# A nanobody against a CspA family cold shock protein

The surface covered by the binder combined exposed aromatic side chains on β-strands, neighbouring arginine-bearing loops and short stretches of helix. It belonged to a CspA family cold shock protein from Sphingomonadaceae, and the sequence used may represent only one domain.

Target sequence: MTDEGGASSESARGEPGEAVYAATVKWFDVTRGFGFLIADDPAIGDILIHFSVLQEHGRRSLPEGARVECVAVRRQRGLQAREIRSIDVTNAIEPAKRPNDRVDRLKLVETAGPFVTVTVKWFNRLKGYGFVVRDSDSADIFVHMETLRLGHVEDVEPGDPLRARIVEGDKGPLVVAVERVD

Starting nanobody (VHH): QVQLQESGGGLVQAGGSLRLSCTTSGLTSSILIMSWFRQAPGEEREFVGAILWEGDLTDYADSVKGRFTISRDNAKNTFYLQMNSLKTEDTAVYYCAAFARVPGSTTRYEDYWGQGTQVTVSS

Folding the sequences together gives this model.
């Protein structure tokens, strides 16, 4: 199963600072056509990826959690992917099954509870949704990207605290409003 | 942090051209992507196009491809939106946005927005 241990960071493409990295997709913004990878080596950090390097693979985006091997170059403003060598979606987060939660949230807000503190469990920009949890129970509480946009908190990461108003919907609890904890 | 100022909006006849400018200041070395968005009255904000700071890679919304071009002038810290063959449907407030690293972080990012500039295309 395991082989010789991740890809070497040897030279590639002849540019100084080019190297091969094993990485995991952090998120991808399909609207603007870019995202970030997290290199396996924690000292490396984030690698910027533009959809143009995915075209050879028949893709315009990557799902969160996909494994990639890429050639990246160190530029003035950070690492940028130049080539994707492989994509493994075995452990990637599935696209959203709920076709659309764009129902009028204003009507739902009328029945929502007060703002409470929740913690981001995960959020997938490709799927357009994620989940938060309350301290009071372990139930995953659904949150749509549009709710985050309306609350101006689009840059969430797992573990981030948020203030959220929650309603019990047909398919379980649903976040209908958010704001930053400040 | 990053501060943005749009200019160049105004009234133009359909079929005409207009060039918008977005002057950047503050911590501009943290900018990774510059984007243009627009918002017509009663509509949601709509993506127009973006340019990666390094590599000059661009992408545009289908509705503006072939008519709009994003470029930059590093000496002036300015990004441009050249709009040609304008249509009445292009009437909107145009915003530039900078996607940039949060100071002191290698893993957090924010969008910074300008105030917007009005473009009105008359028939």
């Amino acid at each position: 199963m395991t082989d010789e241990g991740g890809a070497s960071s040897e030279s590639a493409r002849g540019e100084p600072g080019e190297a091969v990295y094993a990485a995991t997709v952090k998120w991808f913004d399909v609207t603007r056509g870019f995202g970030f990878l997290i290199a396996d080596d924690p000292a490396i950090g984030d690698i910027l990826i533009h959809f143009s390097v995915l075209q050879e693979h028949g893709r315009r985006s990557l799902p969160e959690g996909a494994r990639v091997e890429c050639v990246a170059v160190r530029r003035q403003r950070g690492l940028q992917a130049r080539e994707i060598r492989s994509i493994d979606v075995t452990n990637a987060i599935e696209p959203a099954k709920r076709p659309n939660d764009r129902v009028d949230r204003l009507k739902l807000v009328e029945t929502a509870g007060p703002f409470v503190t929740v913690t981001v469990k995960w959020f997938n920009r490709l799927k357009g949704y994620g989940f938060v949890v309350r301290d009071s129970d372990s139930a995953d509480i659904f949150v749509h990207m549009e709710t985050l946009r309306l609350g101006h908190v689009e840059d969430v990461e797992p573990g981030d605290p948020l203030r959220a108003r929650i309603v019990e919907g047909d398919k379980g609890p649903l976040v209908v409003a958010v704001e930053r904890v400040d | 942090q990053v501060q943005l100022q749009e200019s160049g909006g105004g009234l133009v006849q359909a079929g005409g051209s207009l060039r918008l400018s977005c002057t950047t200041s503050g911590l501009t070395s943290s900018i990774l992507i510059m984007s243009w968005f627009r918002q017509a009255p009663g509509e949601e904000r709509e993506f127009v196009g973006a340019i990666l700071w390094e590599g000059d890679l661009t992408d545009y919304a289908d509705s503006v491809k072939g008519r709009f071009t994003i470029s930059r002038d590093n000496a002036k810290n300015t990004f441009y939106l050249q709009m040609n063959s304008l249509k009445t449907e292009d009437t909107a407030v145009y915003y530039c946005a900078a996607f940039a690293r949060v100071p002191g972080s290698t893993t957090r990012y924010e969008d910074y927005w300008g105030q917007g500039t009005q473009v009105t295309v008359s028939s």

Structures and outcomes alike came from computation, with no experimental measurement. Residues were numbered sequentially along each chain, without an antibody numbering scheme. Each trial mutated the binder and was compared with the parent sequence, meaning the best design up to that point.

## Trial 1: T28E/T107K

For the T28E/T107K variant, predicted affinity fell relative to the parent sequence. Binder Thr28 in CDR1 and Thr107 in CDR3 had made backbone hydrogen bonds to target Arg77 and Lys26, respectively. A new lysine near Lys26 might have been repelled, but the variant had no reliable pose, and neither mutation could be singled out.

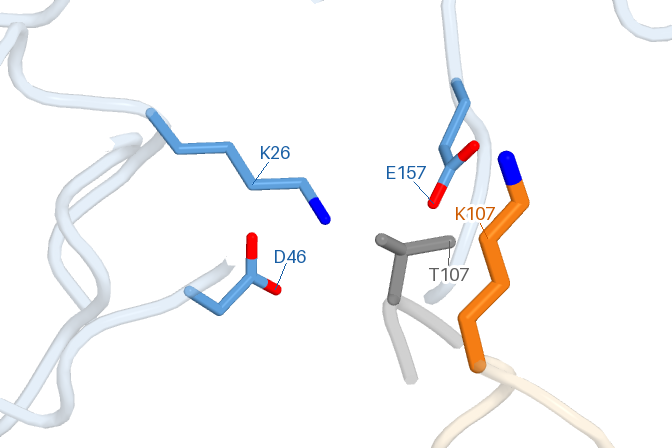
T107K overlaid on the earlier pose near target Lys26, Asp46 and Glu157, with the old side chain gray, the new one orange and target residues blue. The close-ups each come from a single predicted structure, whose polar contacts are dashed; the text counts only contacts that most of the models share.

## Trial 2: Y109L

Y109L pushed predicted binding downward. In CDR3, binder Tyr109 had rested against target Phe36 and hydrogen-bonded to Asp46. Leucine offered neither a ring nor a hydroxyl, a plausible reason for the decline, although its contacts could not be modelled with confidence.

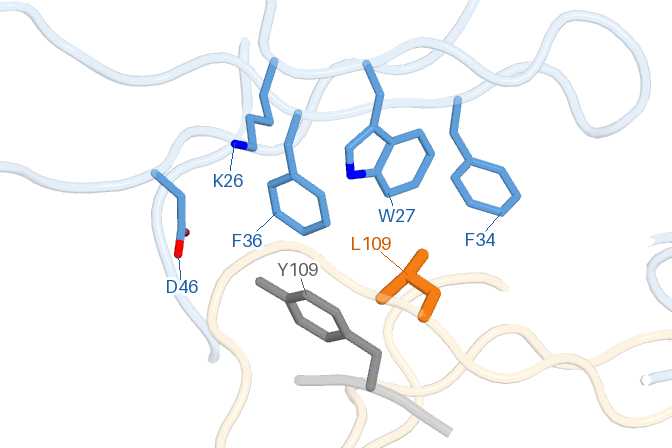
Y109L with target Lys26, Trp27, Phe34, Phe36 and Asp46.

## Trial 3: T28S/I31T

The sequence containing T28S/I31T was predicted to bind more loosely. Both CDR1 residues had hydrogen-bonded through the backbone to target Arg77. Such bonds can survive a side-chain change, so altered loop shape was a possible cause, but the pose was too uncertain to tell.

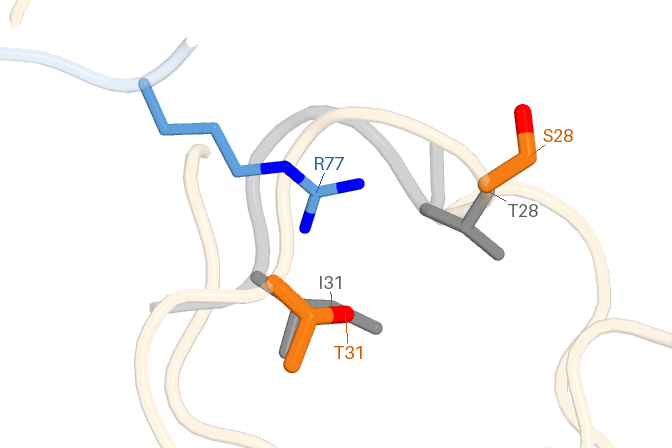
T28S/I31T overlaid on the earlier pose beside target Arg77.

## Trial 4: T28I/F99P

The model indicated that T28I/F99P greatly weakened the interface. Binder Thr28 had bonded to target Arg77, while Phe99 in CDR3 had lain against Trp27, Phe34 and Phe36. Proline would cover less of this aromatic patch and constrain the backbone, but no dependable pose emerged and T28I may have contributed.

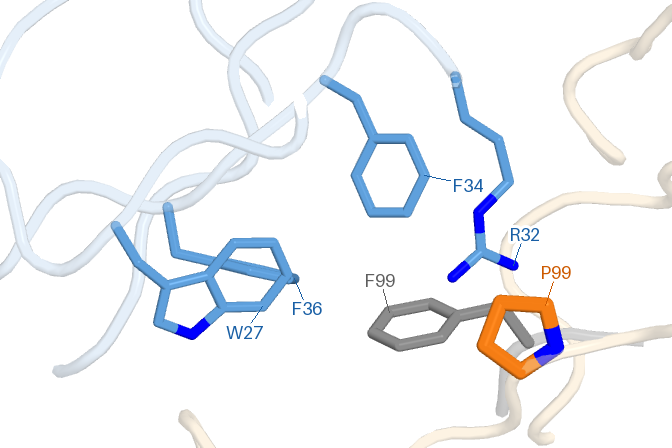
F99P overlaid on the earlier pose near target Trp27, Arg32, Phe34 and Phe36.

## Trial 5: I33V/L57K

The I33V/L57K variant gained predicted affinity and became the parent sequence. Binder Val33 in CDR1 met target Phe34, as isoleucine had, and Lys57 in CDR2 took over leucine's contact with His50. A smaller valine might have fitted more easily, and lysine could pack with its hydrocarbon stem while leaving its charge in water. The unchanged partners did not reveal which mattered.

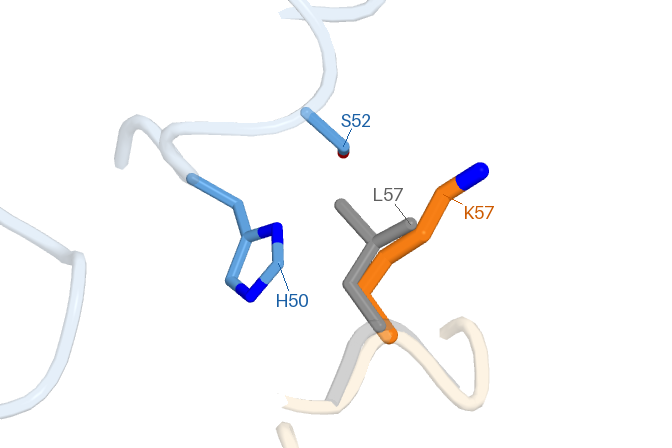
L57K with target His50 and Ser52.

## Trial 6: R108L

Introducing R108L improved predicted binding, and the mutation was carried forward. Binder Arg108 in CDR3 had formed salt bridges with target Asp155 and Glu157 in the starting model, but had no consistent partner in the current parent sequence. Leucine only grazed target Asp170 in a shifted pose. Shedding an unpaired charge may have helped, since the new contact explained little.

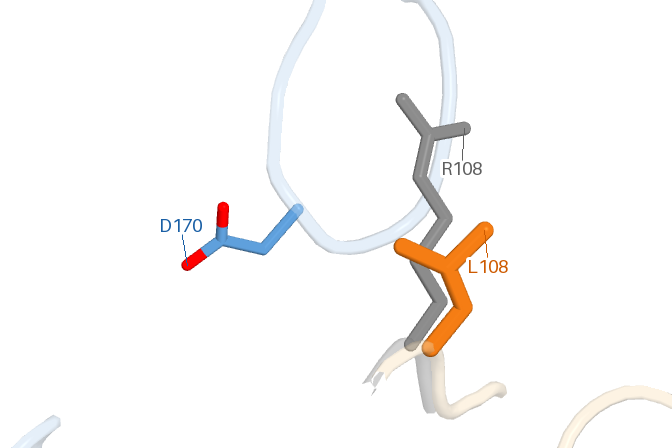
R108L with target Asp170.

## Trial 7: L32F

For the L32F variant, computed affinity fell sharply. Binder Leu32 in CDR1 had packed against target Phe36, and phenylalanine reached both Phe36 and Arg77. However, the pose moved: binder Glu54 lost its packing with Arg77 and its backbone bond to Gln80, and Thr107 lost its bond to Lys26. The larger ring apparently made its extra contact at the expense of others.

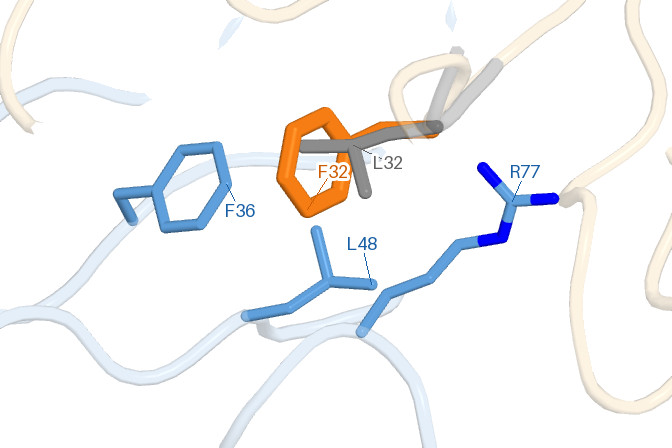
L32F with target Phe36, Leu48 and Arg77.

## Trial 8: I31E

I31E drove predicted binding steeply downward. Binder Ile31 had made a backbone bond to target Arg77, whereas glutamate lay against Leu48 and Arg77 and made a backbone bond to His50. In the altered pose, binder Thr28, Leu52 and Glu54 lost contacts with target Arg77, Leu48 and Arg75, respectively. Together with the earlier threonine variant, this suggested that a polar side chain here unsettled CDR1.

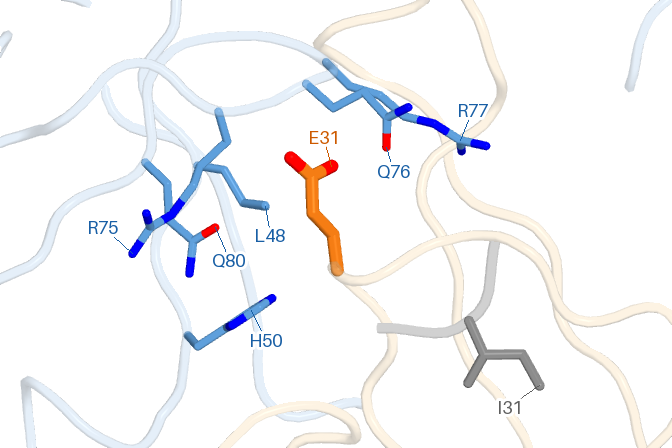
I31E with target Leu48, His50, Arg75, Gln76, Arg77 and Gln80.

## Trial 9: L52I/Y109F

The sequence containing L52I/Y109F was predicted to bind far more loosely. Binder position 52 in CDR2 still touched target Leu48 and His50, and Phe109 still met Phe36. The hydrogen bond to target Asp46 disappeared with the hydroxyl, the pose shifted, and binder Arg101 released the backbone of Arg77. Both replacements of Tyr109 thus implicated its hydroxyl, although isoleucine's different branching may also have been costly.

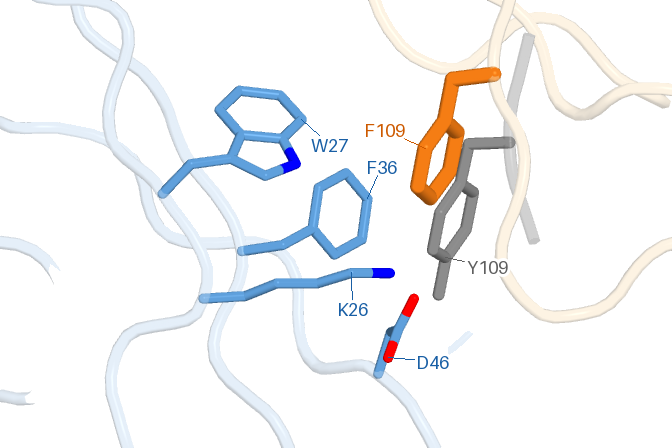
Y109F with target Lys26, Trp27, Phe36 and Asp46.

## Trial 10: S29D

According to the model, S29D left the strength of the interface about the same, and it was not retained. Binder Ser29 in CDR1 had only brushed target Arg77 in the parent sequence. Aspartate added a salt bridge and a backbone bond to it in a shifted pose. The cost of stripping water from the two charges may have cancelled their attraction.

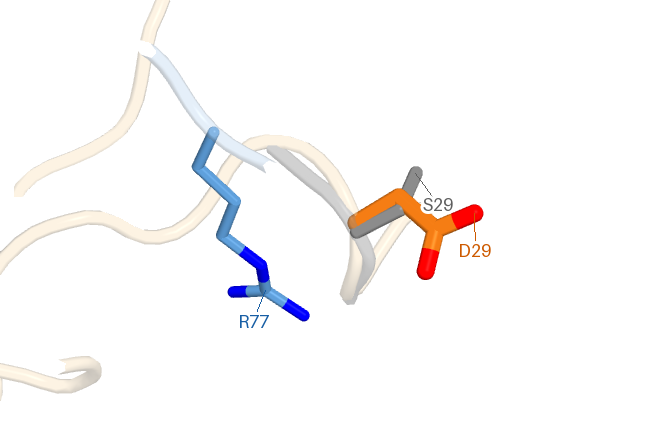
S29D with target Arg77.

## Trial 11: T58V

The T58V variant roughly kept its predicted affinity and was not adopted. Threonine and valine at this CDR2 position both made only marginal contact with target His50 and Phe51, despite a change in pose. The threonine hydroxyl therefore appeared dispensable.

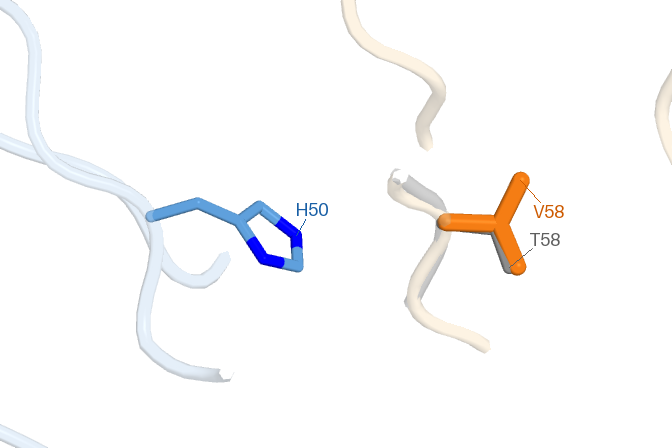
T58V with target His50.

## Trial 12: V33I/S35T

Introducing V33I/S35T brought a decline in predicted binding. Binder position 33 stayed against target Phe34, and Thr35, also in CDR1, packed against target Arg32, which serine had scarcely reached. The pose shifted and binder Leu52 lost target Leu48. Two added methyl groups may have crowded the interface. This agreed with a preference for Val33, although that position was never changed alone.

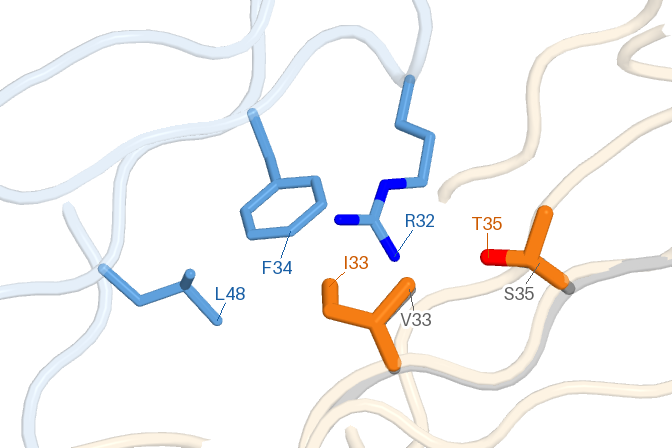
V33I/S35T with target Arg32, Phe34 and Leu48.

## Trial 13: R101E

For the R101E variant, predicted affinity dropped markedly. Binder Arg101 in CDR3 had hydrogen-bonded to the backbone of target Arg77, but glutamate found no lasting partner. The pose changed, and binder Tyr109 lost its bond to target Asp46. Arginine can donate a hydrogen bond to a backbone carbonyl and a carboxylate cannot, which probably explained the loss.

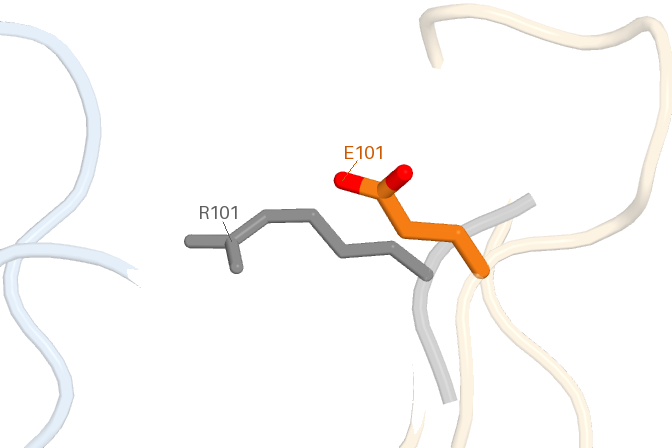
R101E, with no target residue close enough to be drawn.

## Trial 14: S30R/D59A

S30R/D59A pushed predicted binding upward, and both mutations entered the parent sequence. Neither serine nor arginine at CDR1 position 30 engaged the target steadily. In CDR2, Ala59 preserved aspartate's contact with target Phe51 but gave up a salt bridge to Arg60. As the pose adjusted, binder Thr58 gained a backbone bond to target His50. Removing a charge beside an aromatic ring may have let CDR2 settle, though an indirect effect of Arg30 remained possible.

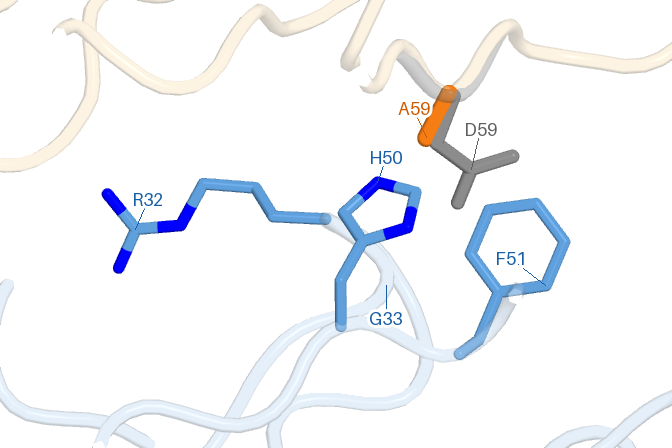
D59A with target Arg32, Gly33, His50 and Phe51.

## Trial 15: W53Y/D111H

The sequence containing W53Y/D111H was expected to bind much more loosely. In CDR2, tyrosine maintained tryptophan's contact with target Arg77, though with a smaller ring. In CDR3, the salt bridge from binder Asp111 to target Arg32 became a hydrogen bond from histidine, and the pose moved. Either change could have loosened the hold on a target arginine.

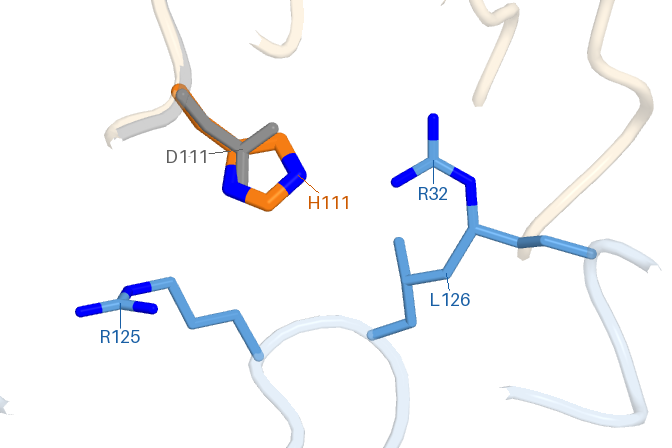
D111H with target Arg32, Arg125 and Leu126.

## Trial 16: T58L/F99L

The model found the interface about equally strong with T58L/F99L, and the parent sequence was kept. Binder Leu58 preserved the backbone bond to target His50. In a shifted pose, Leu99 still met target Phe34 and Phe36 but lost phenylalanine's contacts with Trp27 and Arg102. Unless Leu58 compensated, a sizeable hydrophobic side chain seemed sufficient at position 99, where the proline-containing variant had fared poorly.

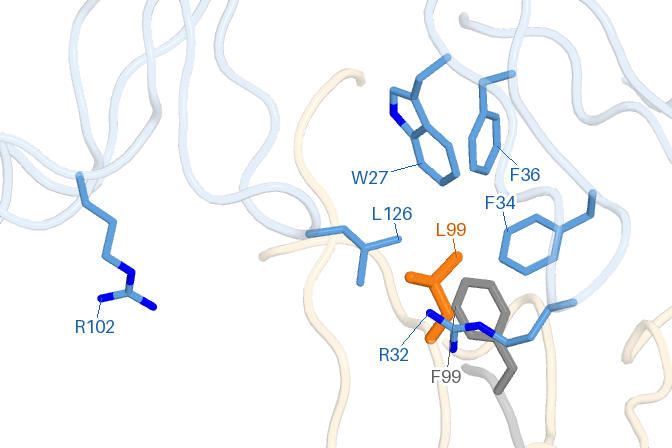
F99L with target Trp27, Arg32, Phe34, Phe36, Arg102 and Leu126.

## Trial 17: L52A

The L52A variant lost a great deal of predicted affinity. Binder Leu52 had packed against target Leu48 and His50, while alanine hardly reached them or Gln80. Binder Val33 picked up a contact with Leu48, but Thr58 lost its bond to His50. With the earlier isoleucine variant, this suggested that the site needed leucine's bulk and perhaps its particular shape.

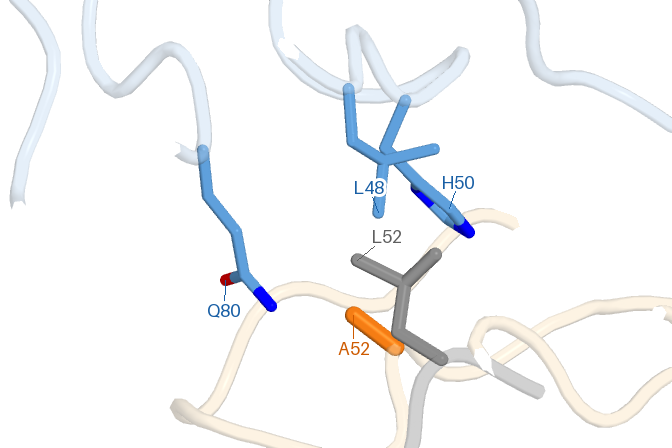
L52A with target Leu48, His50 and Gln80.

## Trial 18: K57V/L108Y

Introducing K57V/L108Y caused a large decline in predicted binding. Binder Val57 gave up lysine's contact with target His50 and merely skimmed Ser52. Leu108, by now resting on target Leu150, became a tyrosine against Phe131, Phe142 and Lys171.

The pose rearranged: binder Leu32 traded target Phe36 for Arg77, and framework Phe47 traded Thr31 for Phe51. Binder Asp111 gained packing with target Arg32, while Leu52 lost Leu48. The short valine, the bulky tyrosine or both may have displaced the binder.

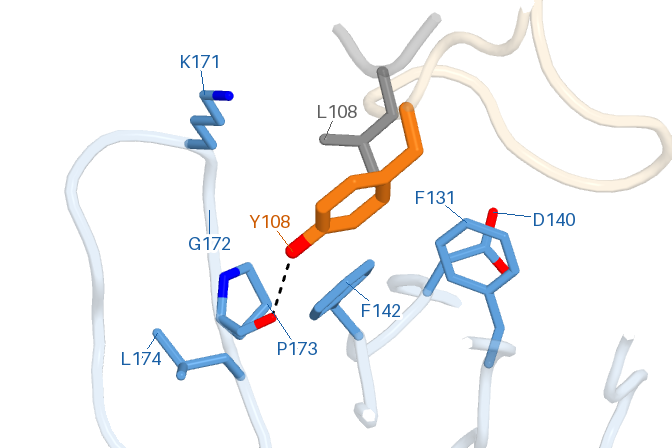
L108Y with target Phe131, Asp140, Phe142, Lys171, Gly172, Pro173 and Leu174.

## The resulting design

The best design arose in trial 14 and carried S30R/I33V/L57K/D59A/R108L. Its interface was modelled with confidence, and its predicted binding was far better than that of the starting nanobody.

Final sequence: QVQLQESGGGLVQAGGSLRLSCTTSGLTSRILVMSWFRQAPGEEREFVGAILWEGDKTAYADSVKGRFTISRDNAKNTFYLQMNSLKTEDTAVYYCAAFARVPGSTTLYEDYWGQGTQVTVSS

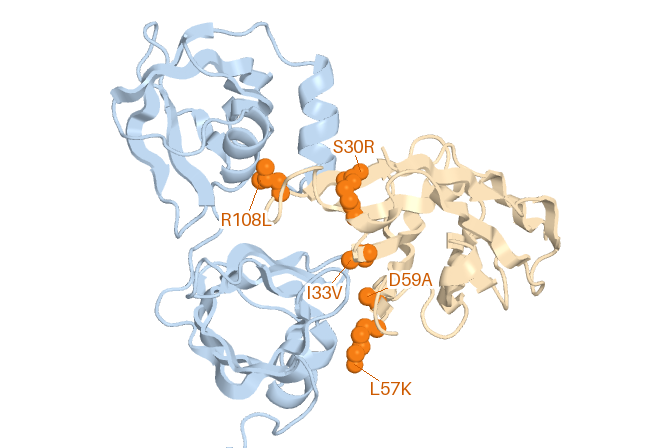
The whole final complex, with the target pale blue, the binder pale orange and side chains that differ from the start as orange spheres.

## What the predictions favored

The target's Trp27, Phe34 and Phe36 were best covered by hydrophobic side chains of fitting size: binder Leu32, Val33 and Phe99, with leucine apparently tolerated at 99. Tyr109 suited the edge of this patch, pairing a ring for target Phe36 with a hydroxyl for Asp46. Target Leu48 and His50 called for binder Leu52. Nearby, the favored designs had a long Lys57 and a small, neutral Ala59, both introduced in paired mutations, while position 58 was permissive. At 108, leucine was preferred to arginine.

Two target arginines carried much of the remaining interface. Arg77 and its loop were held by backbone bonds from binder Thr28 and Ile31, the ring of Trp53, and hydrogen bonds from Glu54 and Arg101. Target Arg32 lay against framework Phe37 and Phe47 and paired with binder Asp111.

The predictions argued against enlarging Leu32, shrinking Leu52, placing glutamate at 31 or 101, and replacing Tyr109. Paired mutations also cast doubt on changing Thr28, Trp53 or Asp111, and on proline at 99 or tyrosine at 108. An added salt bridge or aromatic contact did not ensure better predicted binding, particularly when established contacts were lost to make it.